# Minibinder interactions with a MoaD/ThiS family protein

The target was a MoaD/ThiS family protein from an unclassified Phenylobacterium.

Target sequence: MTSDSVDLAEPPRARAGAIARVLFFGRLADLFGRSMSVIIPAEGCAVSDLRIRIAATVEGGAEALGQPGVRVAVDQLMACGDPWVSPGQDVAFLPAFSGG

Starting binder: MSRGERRALEMLEEILKNAVEDGLTIRILELIANVAIEDTGYPKSPFKAIMNKHKAIKEEKDRLQ

Predicted starting complex, target first:
């Protein structure tokens, strides 16, 4: 399994409860892995801030997440606009289906 | 069936399989399938068949807990 091991028993670098779990599907999973744990502020952050953090983890990440047709669901609800993400919530990125 | 339609159906199959494994709700499975239909413009029936297959799998997993 991949890099989601940072969420438990980490010494002073990680803070309990200040993590969003991010799921990736399709071609996004090929690039980012099926999941990652992302450290976020204790008060949360907007999805747009989360995208920036995720995009920085992989070469080409910003282009991949910014493609038209990529969708986001926060805590099992498809996102409209730029919703808030709180620690402990799941965020899912869905790839564009249309190649043309 | 075109190559593009086959590819889109294969993508939906894989995505819904993984979504069920990851515990996403039936509501999200439906939204994902509807996005695939809307974004591609291909005939709905094959996409809905894939959706209904994975909804049934999710319903069975929920019952078994």
């Amino acid at each position: 399994m991949t890099s989601d091991s940072v969420d438990l028993a980490e010494p002073p670098r990680a803070r309990a409860g200040a993590i969003a779990r991010v799921l990736f599907f399709g071609r996004l999973a090929d690039l980012f892995g099926r999941s990652m744990s992302v450290i976020i502020p204790a008060e949360g952050c907007a999805v747009s801030d989360l995208r920036i953090r995720i995009a920085a983890t992989v070469e080409g990440g910003a282009e991949a997440l910014g493609q038209p047709g990529v969708r986001v669901a926060v805590d099992q609800l498809m996102a409209c606009g730029d919703p808030w993400v709180s620690p402990g919530q799941d965020v899912a990125f869905l790839p564009a289906f249309s190649g043309g | 069936m075109s190559r593009g339609e086959r590819r889109a159906l294969e993508m939906l199959e894989e995505i819904l399989k993984n979504a069920v494994e990851d515990g996403l709700t039936i509501r999200i499975l439906e939204l994902i399938a509807n996005v695939a239909i809307e974004d591609t413009g291909y005939p709905k029936s094959p996409f809905k068949a894939i959706m209904n297959k994975h909804k049934a799998i999710k319903e069975e997993k929920d019952r078994l807990q």

All structures and effects on binding came from computational prediction, not measurement.

## The two helices and target F97

The first mutant, E to L at position 21 and L to I at position 31, was predicted to diminish binding sharply relative to the starting design, our initial baseline. Binder E21 had formed a salt bridge with target R34, and L31 had rested against target M78. Leucine cannot pair with a charge, and isoleucine branches closer to the backbone, so either swap could have hurt. The mutant could not be placed reliably on the target.

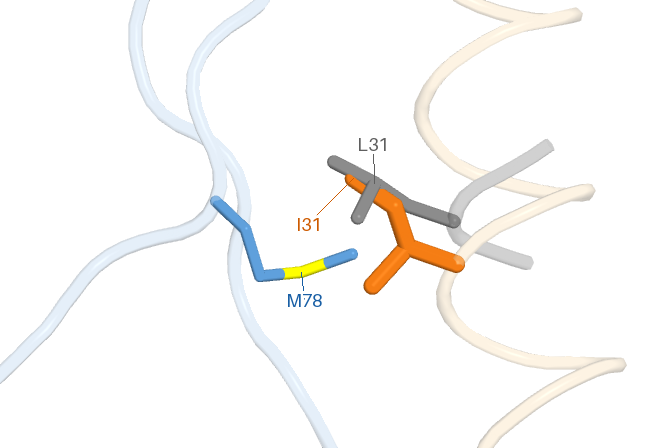
L to I at position 31 beside target M78, overlaid on the earlier pose, with the old side chain gray, the new one orange and target residues blue. Only one of the repeated predictions is pictured each time, with dashes for its possible hydrogen bonds; the text follows the consensus of the predictions, so the two can differ.

Swapping L to V at position 12 and A to N at position 36 also greatly diminished predicted binding. The original residues, one on each binder helix, both lay against target F97. No trustworthy pose emerged, but a shorter side chain on one side and a polar amide on the other plausibly made a poorer seat for that ring.

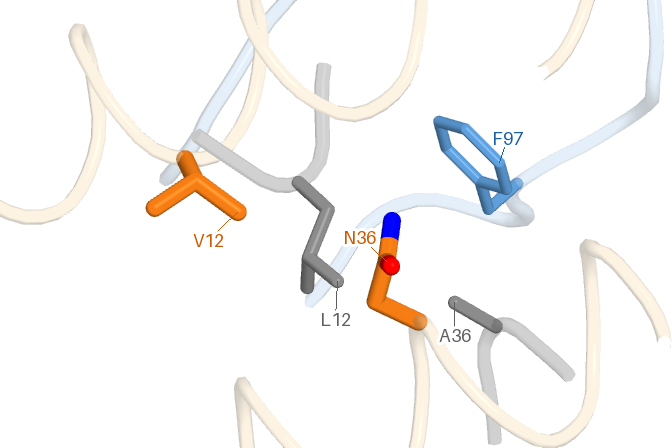
L to V at position 12 and A to N at position 36 around target F97.

With A to L at position 8 and D to Y at position 39, predicted binding fell steeply. Binder A8 had only grazed target F97, while D39 had paired with target R71. Both swaps added bulk and one removed a charge, though the uncertain pose left the cause open.

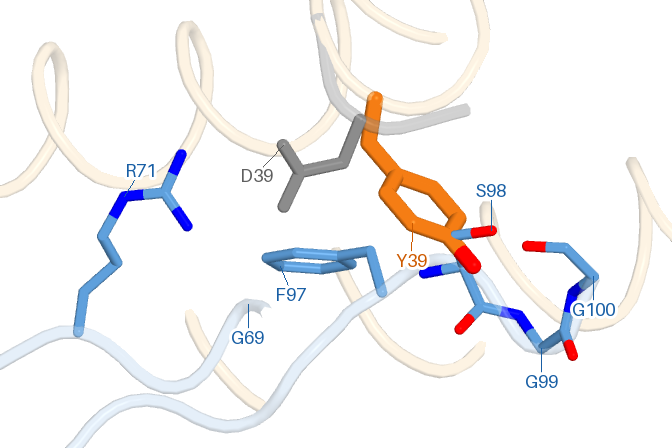
D to Y at position 39, overlaid on the earlier pose near target R71, F97 and S98.

A to I at position 19, together with A to T at position 36, was predicted to diminish binding severely. These binder alanines had touched target F25 and F97, respectively. A methyl group in contact with a ring may leave little room for a branched replacement, but there was no dependable pose to check.

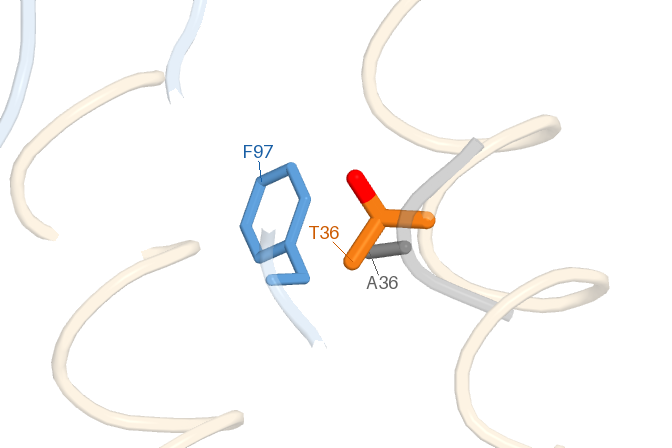
A to T at position 36, overlaid on the earlier pose beside target F97.

The single swap L to E at position 12 caused a large drop in predicted binding, and the placement again became uncertain. Here the effect belonged to one position. A carboxylate is costly to bury, so I inferred that the binder needed a nonpolar partner there for target F97.

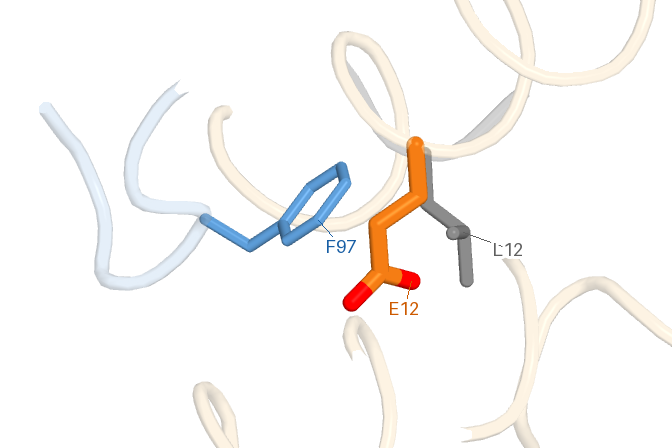
L to E at position 12 beside target F97.

Next came L to H at position 12 and G to E at position 23, which were predicted to diminish binding heavily. The model found no convincing pose. Histidine's polarity fitted the emerging picture at target F97, but binder G23, which had just brushed target Q76, may also have supplied flexibility that its loop needed.

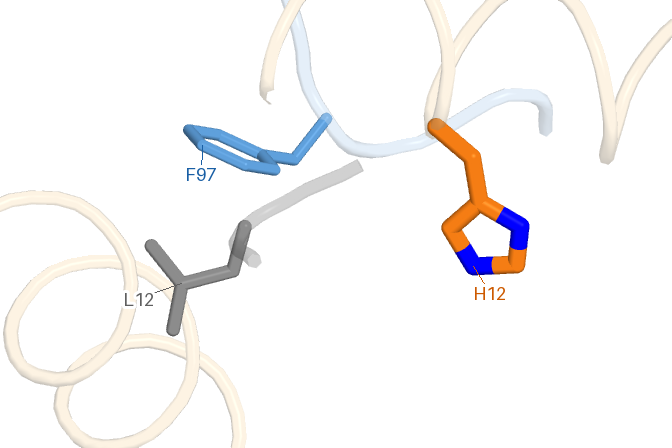
L to H at position 12, overlaid on the earlier pose next to target F97.

The mutant with R to A at position 7 and A to L at position 36 was predicted to diminish binding. Binder R7 had sat near the like-charged target R27, and alanine made no lasting contact. The new L36 still reached target F97, but binder L12 and V35 lost the ring. Perhaps the larger side chain pushed it away from its other partners.

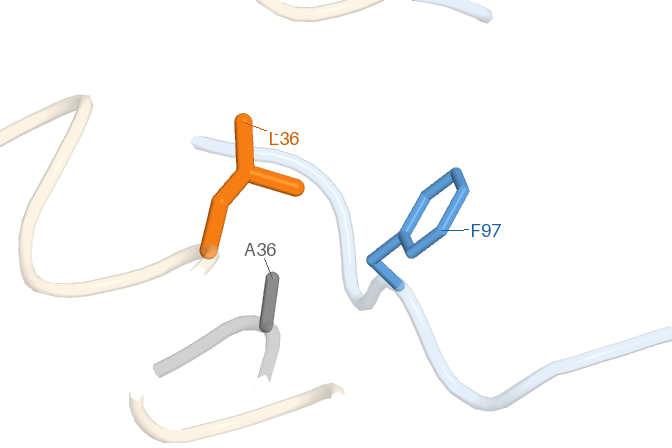
A to L at position 36 against target F97.

## The connecting loop and the target's strands

Changing D to I at position 22 and D to E at position 39 diminished predicted binding. Binder position 22 traded its salt bridge with target R34 for packing on target L23 and F25. Position 39 left target R71, instead lying against A96 and F97 and hydrogen bonding to the F97 backbone. The new contacts apparently did not repay the lost charge pairs.

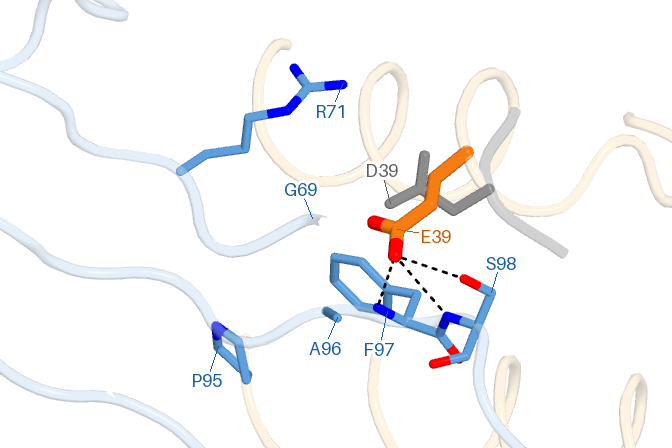
D to E at position 39 among target R71, A96, F97 and S98.

On its own, L to I at position 24 was predicted to boost binding, and this mutant became the baseline. The leucine had touched target L23 and F25, whereas isoleucine packed only on L23. Elsewhere, binder D22 gained a backbone hydrogen bond with target R21, I28 settled against target V74 and D75, and R7 no longer lay close to target R27. The benefit therefore seemed to come from a repositioning of the binder.

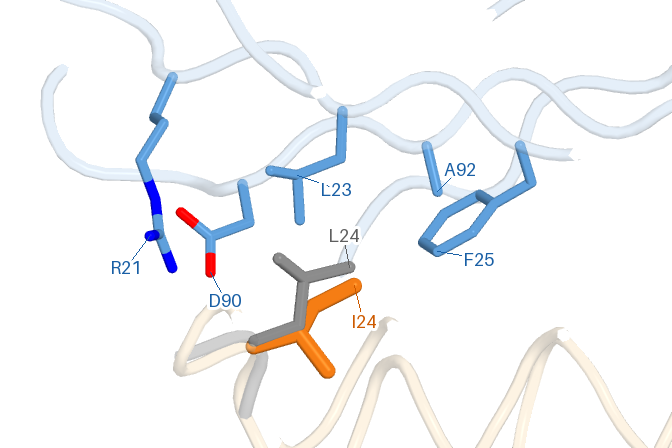
L to I at position 24 near target R21, L23 and F25, with the old binder overlaid on the new pose.

R to K at position 27 with A to T at position 36 strongly diminished predicted binding and left no reliable pose. Binder R27 had packed on target D75 and formed a salt bridge with it, a pairing lysine could in principle keep. Suspicion fell more on threonine beside target F97, since every enlargement of binder A36 had accompanied a loss, though none had been tested alone.

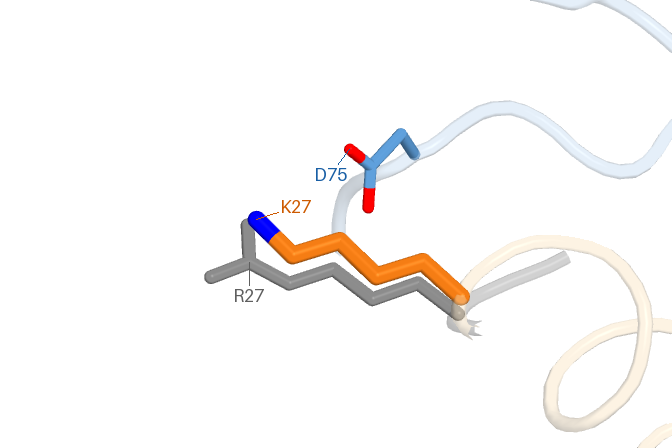
R to K at position 27, overlaid on the earlier pose beside target D75.

Predicted binding declined with M to V at position 11 and I to V at position 28. Binder V11 kept methionine's contact with target F97. V28, however, lost isoleucine's packing on target V74 and D75 and only skimmed A73 and A92, while binder N18 lost a backbone hydrogen bond with target R34. Valine may have been too short to reach the strand surface properly.

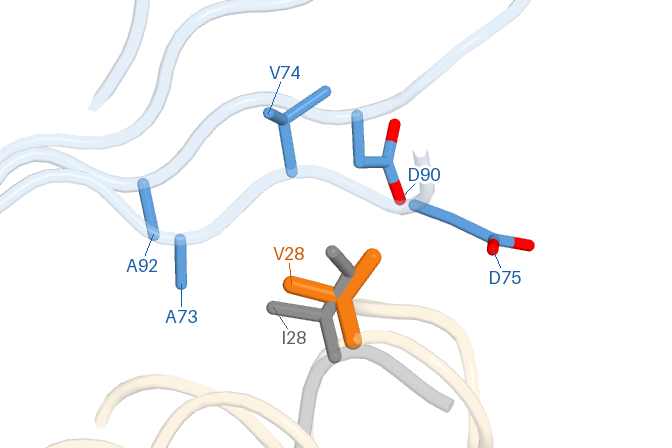
I to V at position 28 near target A73, V74, D75 and A92.

Two conservative swaps, E to D at position 21 and D to N at position 22, were predicted to diminish binding. Both original binder acids had formed salt bridges with target R34, and D22 also had its backbone hydrogen bond with target R21. Neither replacement held a stable contact, and binder N18 let go of R34 too, although M11 gained target P95. Both reach and charge probably mattered around this arginine.

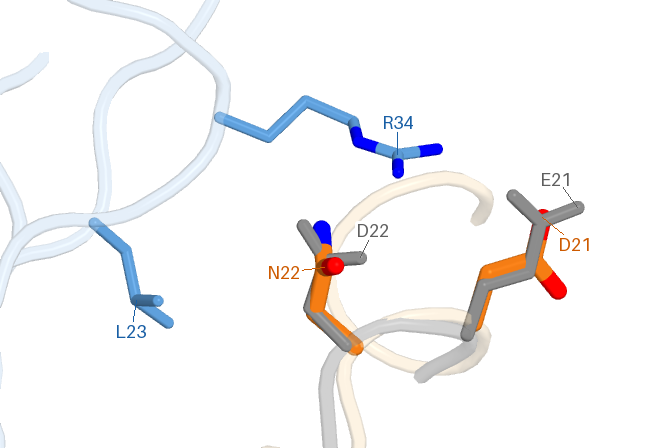
E to D at position 21 and D to N at position 22 near target L23 and R34.

Combining R to S at position 7 with I to L at position 28 boosted predicted binding, and both were carried into the baseline. Neither residue at binder position 7 touched the target consistently. Position 28 exchanged its packing on target V74 and D75 for glancing contacts with L23, F25, Q76 and A92. Binder M11 gained target P95 and I15 gained G26, while N18 changed how it hydrogen bonded to R34 and, like A19, left F25. These mixed shifts offered no clear explanation.

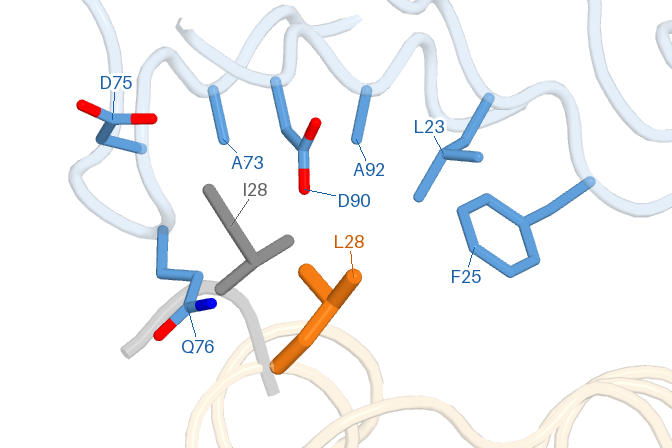
I to L at position 28 among target L23, F25, Q76 and A92.

I to L at position 24, with L to W at position 28, was predicted to boost binding again and gave the new baseline. The restored binder L24 packed on target L23 and F25, where isoleucine had by then only grazed F25. W28 replaced leucine's light touches with packing across target L23, A73, D75, Q76 and A92. Binder L31 gained target A73, and D39 moved from target R71 onto F97. The broad indole plausibly covered a surface that smaller side chains could not, although the two swaps were not separated.

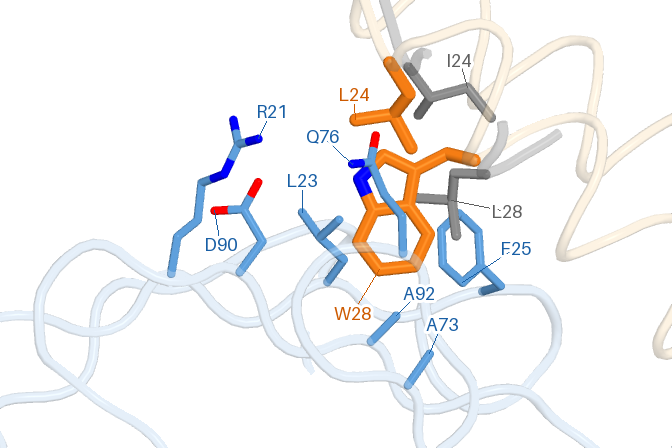
I to L at position 24 and L to W at position 28 against target L23, F25, A73, Q76 and A92.

## The second helix and the target's tail

R to K at position 27 and D to E at position 39 left predicted binding essentially unchanged, so the baseline was kept. Binder K27 lay on target Q76 as arginine had. Like aspartate, E39 packed on target F97 and hydrogen bonded to its backbone and to S98. It added contact with target A96, while binder E38 lost its salt bridge with target R71. Similar chemistry seemed sufficient at both positions in this setting.

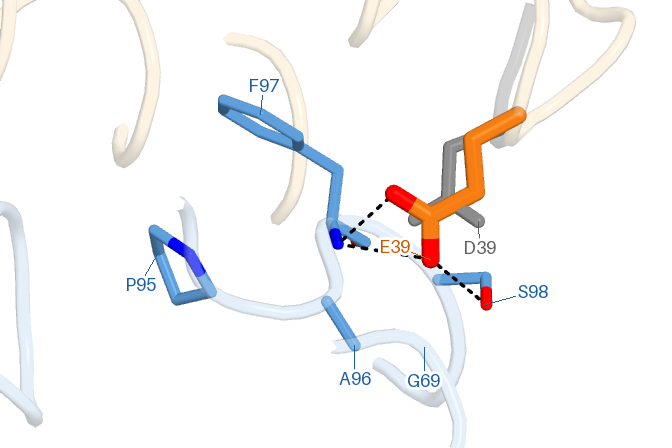
D to E at position 39 beside target A96, F97 and S98.

For D to S at position 22 and L to M at position 31, the prediction was greatly diminished binding. Binder S22 scarcely met target R34, where aspartate had made a salt bridge. M31 kept target A73, Q76 and M78 but traded L77 for L94. Binder N18 and A19 regained target F25 and W28 reached D90, yet W28 lost L23, M11 lost P95 and I15 lost G26. The missing charge was a likely contributor, consistent with the earlier swaps at position 22.

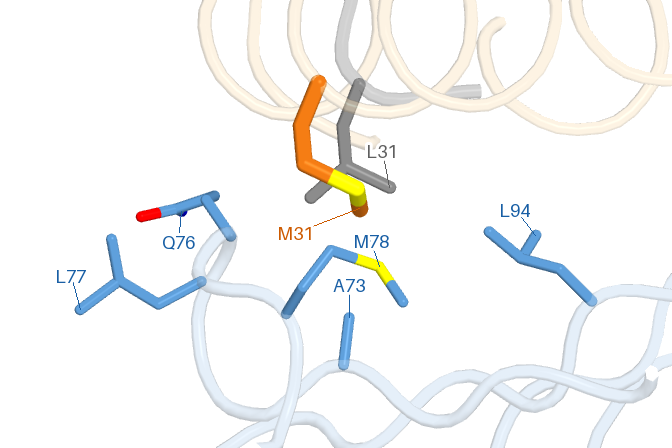
L to M at position 31 among target A73, Q76, L77, M78 and L94.

The swaps I to A at position 15 and D to P at position 39 were predicted to diminish binding. Binder A15 retained target F25 and F97 but lost isoleucine's reach to G26 and P95. P39 gave up aspartate's packing and its hydrogen bonds to the target F97 and S98 backbone. Binder M11 also lost P95, and T40 lost F97. Thinner packing and a proline-distorted helix could both have contributed.

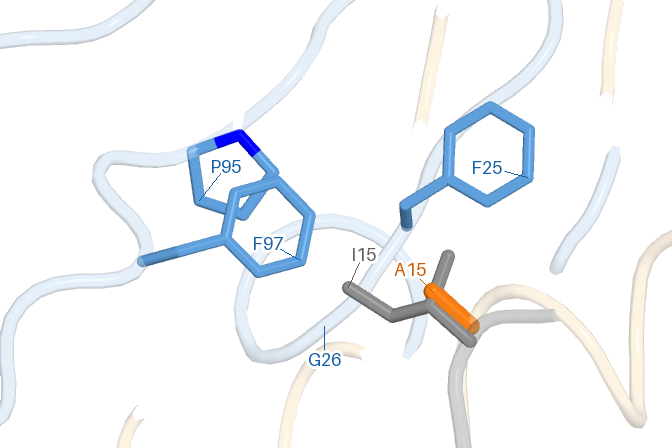
I to A at position 15 near target F25, G26, P95 and F97.

## The whole interface

The best design was the baseline containing W28, with a confidently modelled interface and much stronger predicted binding than the start. Its net swaps were R to S at position 7 and I to W at position 28, since position 24 had returned to leucine.

Final binder: MSRGERSALEMLEEILKNAVEDGLTIRWLELIANVAIEDTGYPKSPFKAIMNKHKAIKEEKDRLQ

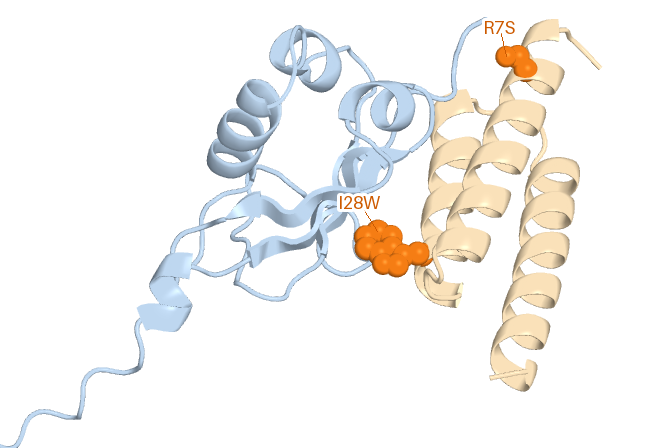
The final complex, with the target pale blue, the binder pale orange and side chains that differ from the start as orange spheres.

The predictions favored a nonpolar seat for target F97, built from binder M11, L12, I15, V35 and a small A36, with T40 alongside. They favored leucine at binder position 31 against target M78, and a hydrophobic residue at position 24 near target L23 and F25. At position 28, a large aromatic suited the surface spanning target L23, A73, Q76 and A92. Around this core, they favored binder E21, D22 and N18 meeting target R34, and either acid at position 39 hydrogen bonding to the target's tail.

The clearest thing to avoid was a negative charge at binder position 12. With less certainty, because the swaps came in pairs, the predictions also argued against enlarging position 36, shrinking positions 12, 15 or 28, putting proline at position 39, and shortening or neutralizing the acids facing target R34.